Student: Which surface of the target, an ABM domain-containing protein from Roseobacteraceae, does this minibinder cover?

The target sequence is MFIRRTTYRLKPDIDQPGFERDMRANIRPEAFEGFVSAAHVPNDDGSWTVVALWETKVEAMAALPRIRAEWDKVQHQLTAPPIVETAGVGVWEPG

The starting binder is DEEDFEDVEEARYMLAMIEETLEQLDRMPKKNPGLRKDREFRRFVRELARFLARLRRKLREEQQ

Co-folded model of the target and the binder:
Amino acid sequence: MFIRRTTYRLKPDIDQPGFERDMRANIRPEAFEGFVSAAHVPNDDGSWTVVALWETKVEAMAALPRIRAEWDKVQHQLTAPPIVETAGVGVWEPG
Amino acid sequence: DEEDFEDVEEARYMLAMIEETLEQLDRMPKKNPGLRKDREFRRFVRELARFLARLRRKLREEQQ
């Protein structure tokens, strides 16, 4: 089992429950091999972290290009690019 | 057993992320009490805690 954390901050006028609902509709377990589930957790500074569980590291890493593409679609709702944390890496890199 | 990590530093980083996430999840029901009964929330917490326990065991075994 493998975990990836993605930290994001919404623009002030964006509804977080609506944003979360849309992201869950775009990143569904049946569309991504090895994806188990995710939770969005609020941080004290007003940002949010989505925590994604994967069956294996290989599957989690193989999905990165597609996951990044889903985040790119919603970047206009964010104040900055999301920060992605995987084993040993905590930065978001442009493709 | 596909849960093994390539090295000890990767496993320690994963452990820290899981521990931080569990602390955040523990605080969420204080702000949203309905989450205590939410089946999806409860399942996620359970799966993450199970993963944490397995990771801690593997790290102790590797230190022997």

Tutor: Mostly a stretch of strands, with the target's I3, V41, V51 and L53 offering hydrophobic surface and R5 and E85 offering charge. The binder lays helices 1 and 3 across it. All structures and binding outcomes here are computed, and none is measured.

Student: Each mutation is in the binder, and each mutant is compared with the parent, the best design so far. What does F51Y do in helix 3?

Tutor: Predicted binding is about the same. The tyrosine hydrogen-bonds to the backbone of target M1 but gives up phenylalanine's packing on F2 and I3, perhaps an even trade. The parent stays.

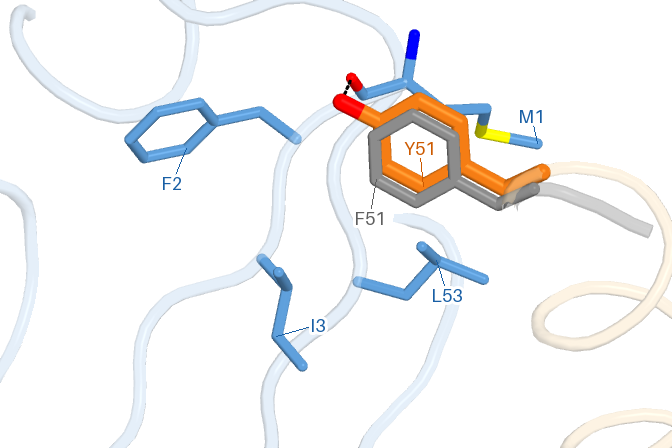
F51Y beside target M1, F2, I3 and L53, with the old side chain gray, the new one orange and target residues blue. The close-ups each come from a single predicted structure, whose polar contacts are dashed; the text counts only contacts that most of the models share.

Student: And T21V, in helix 1?

Tutor: This mutant is expected to be a stronger binder and becomes the parent. Both side chains rest on target V51, while binder L48 and F51 gain contact with target L53. The benefit may come from how the helices settle.

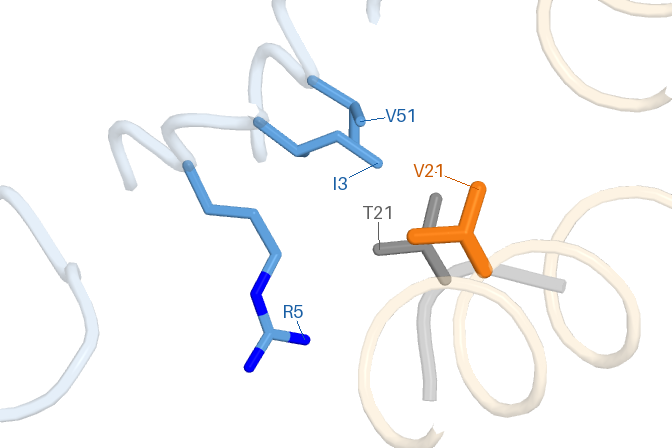
T21V with target I3, R5 and V51.

Student: What about F51Y on this parent?

Tutor: Predicted affinity falls sharply. F51 here lies against target M1, I3, L53 and W54, and with tyrosine no reliable binding arrangement emerges. This setting may leave less room for a hydroxyl, though that is a guess.

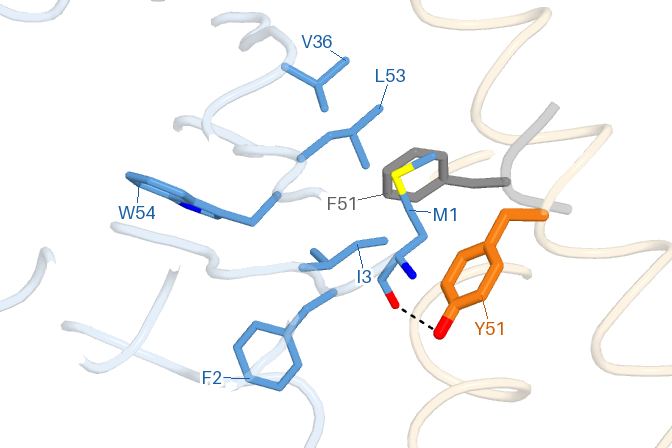
F51Y with target M1, F2, I3, V36, L53 and W54.

Student: And F51K?

Tutor: It is predicted to bind far worse, and the binder cannot be placed with confidence. Lysine replaces an aromatic ring with a flexible, charged chain, probably a poor match for that hydrophobic patch. F51 stays.

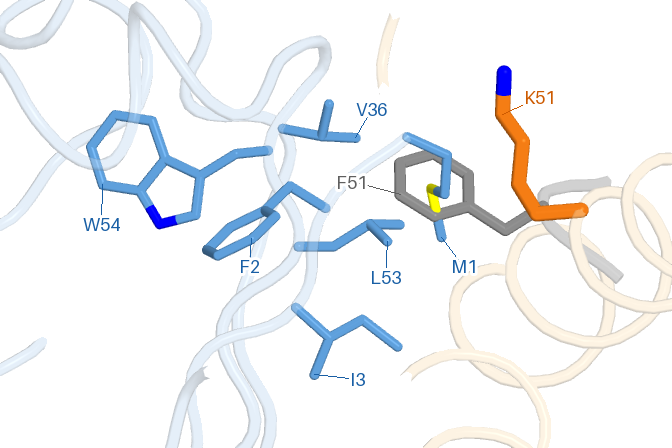
F51K with target M1, F2, I3, V36, L53 and W54.

Student: What happens with M14Q in helix 1?

Tutor: It is predicted to boost binding and is carried forward. Methionine touches target F2, whereas glutamine touches F2 and I3 and hydrogen-bonds to the I3 backbone. Its amide plausibly satisfies an exposed backbone group on the strand. Binder Y13 also gains a hydrogen bond to target E85.

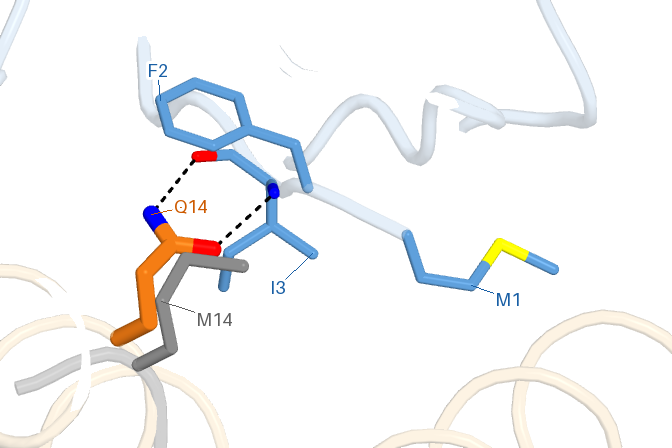
M14Q with target M1, F2 and I3.

Student: How does V21T fare, restoring the threonine?

Tutor: It is a better predicted binder, so the parent takes T21 back. Threonine keeps valine's contact with target V51 and drops the one with R5, while binder Q14 gains a hydrogen bond to the backbone of target T86. Each direction of this swap has now helped, so the preference seems to depend on the surrounding residues.

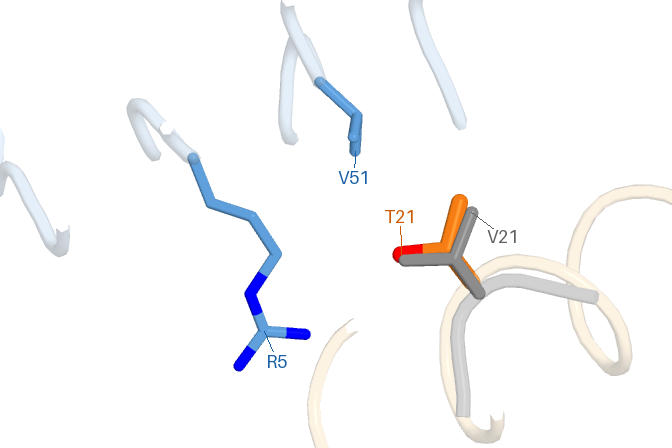
V21T with target R5 and V51.

Student: What about E6D, early in helix 1?

Tutor: Predicted affinity holds about level. Neither acidic side chain has a lasting contact with the target, and the parent is unchanged.

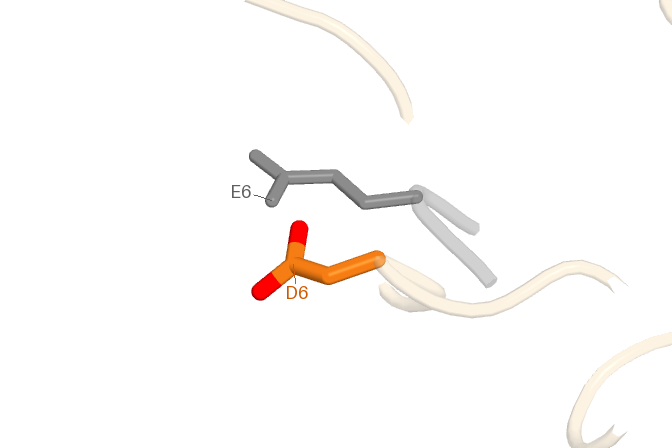
E6D, with no target residue near enough to draw.

Student: And D4N+F51Y+L59I?

Tutor: This mutant is expected to bind much like the parent, which stays. Binder positions 4 and 59 make no stable target contact before or after. Y51 keeps the packing on target M1, F2 and I3 and adds a hydrogen bond to the M1 backbone, without evident net benefit.

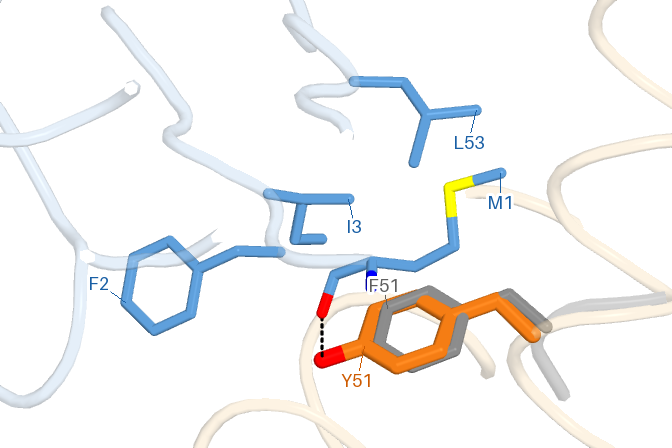
F51Y with target M1, F2, I3 and L53.

Student: What does E47L do in helix 3?

Tutor: Predicted affinity rises, and L47 joins the parent. Glutamate only grazes target M1 and L53, while leucine settles against L53. A nonpolar side chain probably suits this hydrophobic spot better than a carboxylate. Binder Q14 loses its bond to target T86, but the mutant still comes out ahead.

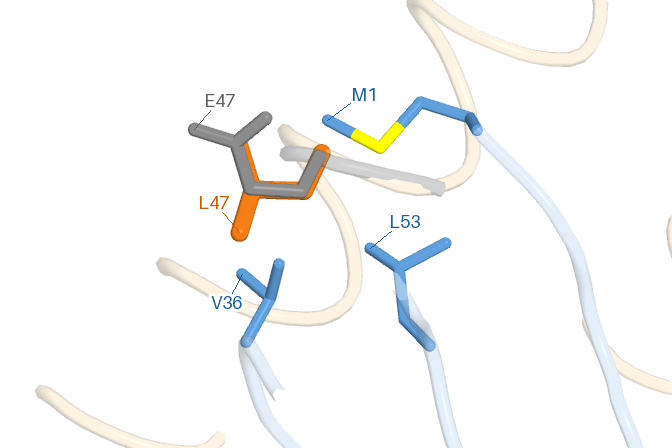
E47L with target M1, V36 and L53.

Student: And F44Q, on the same helix?

Tutor: It is a poorer predicted binder and is set aside. Phenylalanine spreads across target S37, A38, A39 and V51. Glutamine hydrogen-bonds to the A38 backbone but packs only against A39, and the bond apparently cannot repay the lost coverage.

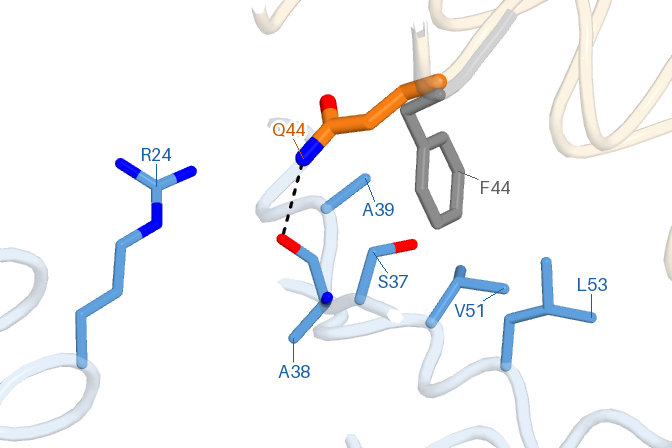
F44Q with the target's R24, S37, A38, A39, V51 and L53.

Student: What about M17R in helix 1?

Tutor: That is predicted to diminish binding, so M17 stays. Methionine lies against target I3, R5 and E85. Arginine keeps only R5, bringing positive charges together. Repulsion and lost packing likely outweigh the new hydrogen bonds from binder T21 and Q24 to R5.

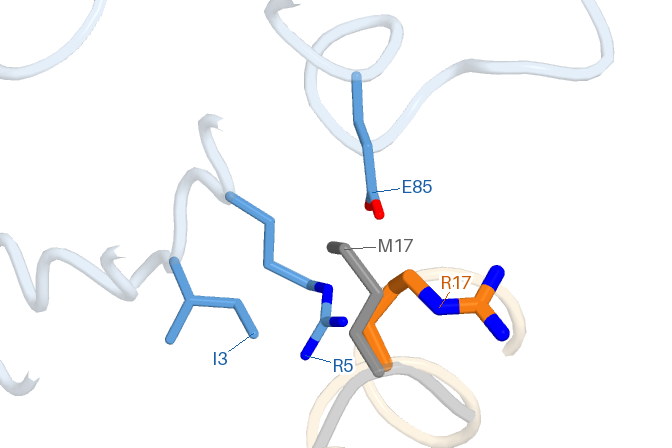
M17R with target I3, R5 and E85.

Student: How about D4N by itself?

Tutor: Predicted binding hardly moves. Binder Q14 and M17 pick up contacts with target T86, but position 4 has no consistent target partner with or without its charge. The parent stands.

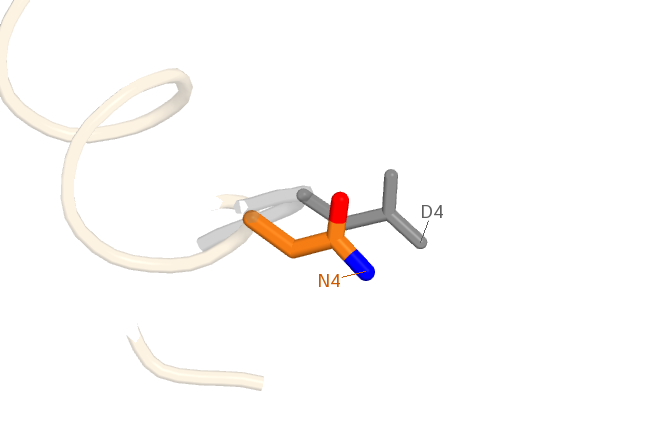
D4N, with no target residue close enough to show.

Student: And Q14V?

Tutor: This is expected to be a much weaker binder, and Q14 is retained. Valine merely brushes target I3 and A87, losing the F2 packing and the hydrogen bond to the I3 backbone. Binder E10 and Y13 lose contacts too. The position seems to need reach, which methionine also has, and to benefit further from an amide.

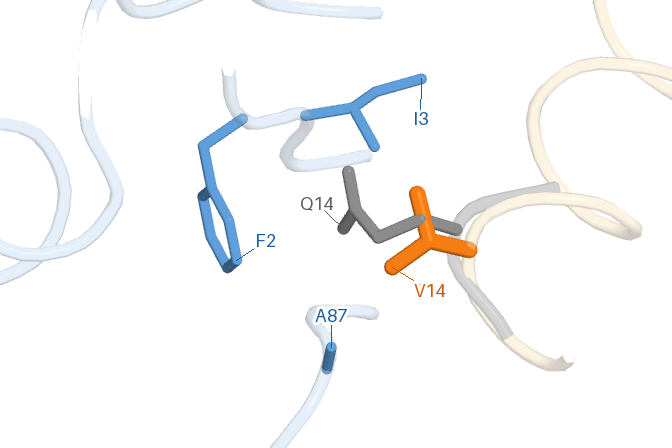
Q14V with target F2, I3 and A87.

Student: What comes of E20S+F44L+F51T?

Tutor: The mutant is predicted to bind far worse, with no dependable pose, and is dropped. It removes binder E20's salt bridge to target R5, the ring covering target S37 to A39 and V51, and the ring on target M1 to I3 and L53. Any of these losses could matter, and their shares cannot be separated.

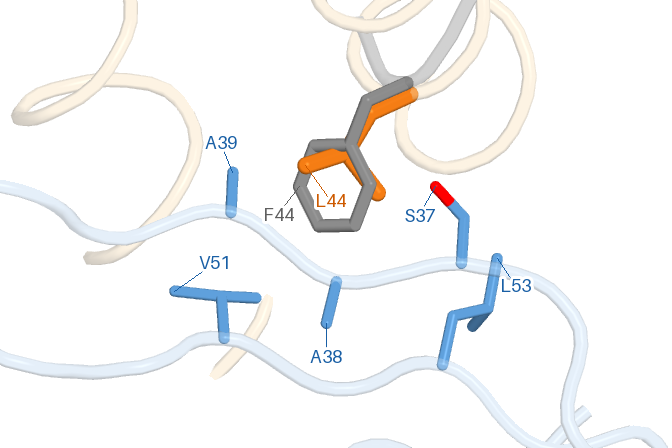
F44L with target S37, A38, A39, V51 and L53.

Student: And L47I?

Tutor: Predicted affinity is essentially unchanged, and L47 remains. Isoleucine meets target L53 as leucine does, suggesting that nonpolar character matters more here than branching.

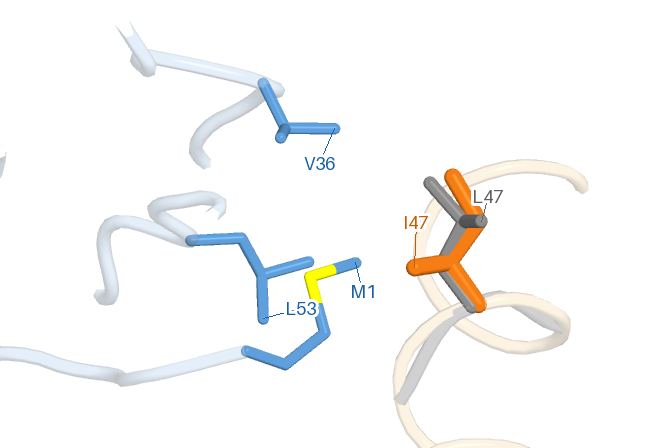
L47I with target M1, V36 and L53.

Student: What about E6D+I18A+P29A, all in helix 1?

Tutor: It is predicted to bind better, and all three are carried forward. Binder positions 6 and 29 form no persistent target contact, and A18 only skims target I3, where isoleucine packs. Binder F44 gains target L53 as L47 loses it. These contacts don't explain the gain. Replacing proline might steady the helix, but no single mutation can be credited.

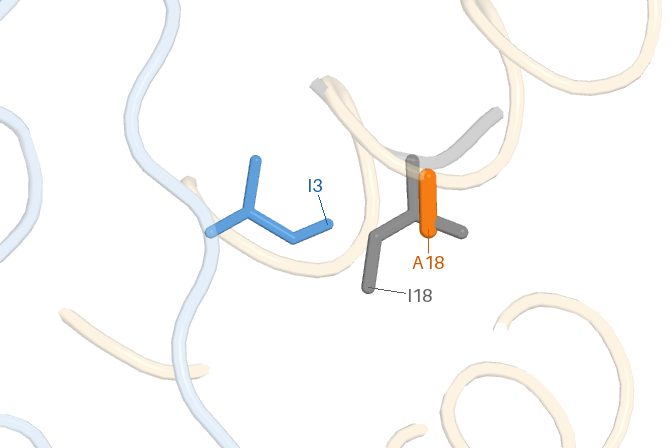
I18A with target I3.

Student: What does Q24G do in that helix?

Tutor: It is expected to bind about as well, so the parent keeps Q24. Glycine loses the hydrogen bond to target N43 and most contact with V41, while binder M28 gains target H40. Those glutamine contacts appear dispensable here.

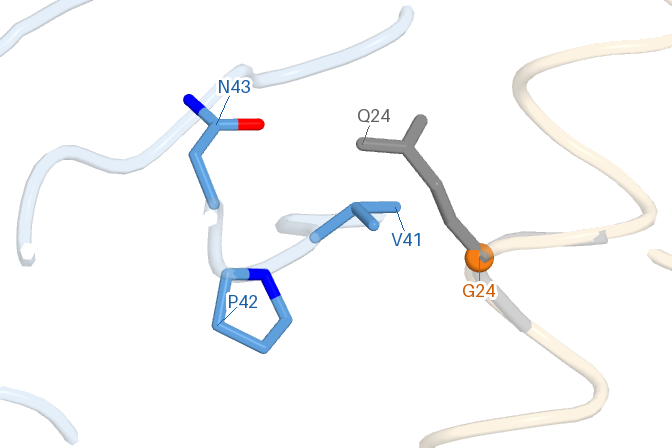
Q24G with target V41, P42 and N43.

Student: And D4N+L15A+F51Y?

Tutor: There is little change in predicted binding, and the parent stays. Binder positions 4 and 15 lack steady contact with the target either way. Y51 keeps target M1 and I3, adds F2 and hydrogen-bonds to the M1 backbone, again with no clear advantage.

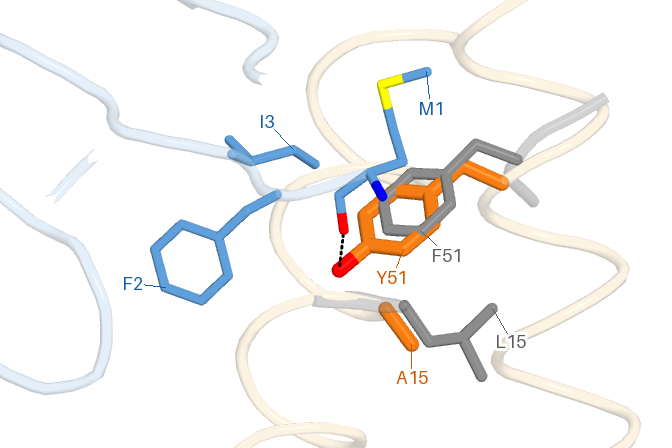
F51Y and L15A with target M1, F2 and I3.

Student: Which design is best overall?

Tutor: The one carrying E6D+M14Q+I18A+P29A+E47L. It is predicted to bind far better than the start, with a confidently modelled interface.

Its sequence is DEEDFDDVEEARYQLAMAEETLEQLDRMAKKNPGLRKDREFRRFVRLLARFLARLRRKLREEQQ

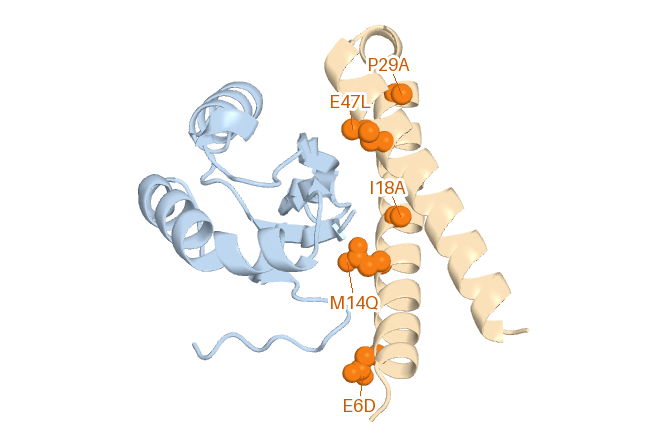
The whole final complex, with the target pale blue, the binder pale orange and side chains that differ from the start as orange spheres.

Student: So what does this target want from a binder?

Tutor: The predictions favor broad hydrophobic coverage with a few well-placed polar groups. On helix 3, that means F44 over target S37 to A39, V51 and L53, and an aromatic ring at binder 51 against target M1 and I3. Phenylalanine is the safer choice there, since tyrosine is tolerated only in some settings. Binder 47 favors leucine or isoleucine over glutamate, although its contact with target L53 does not persist in the final model.

On helix 1, they favor Q14 reaching the backbone of target I3, an uncharged M17 against target I3 and R5, and threonine or valine at binder 21 on target V51, depending on context. Binder E20 pairs with target R5, Y13 bonds to target E85, and L25 and M28 cover target V41, though none is tested alone. The predictions argue against lysine at binder 51, arginine at 17, a short side chain at 14, and trading the ring at 44 for a hydrogen bond.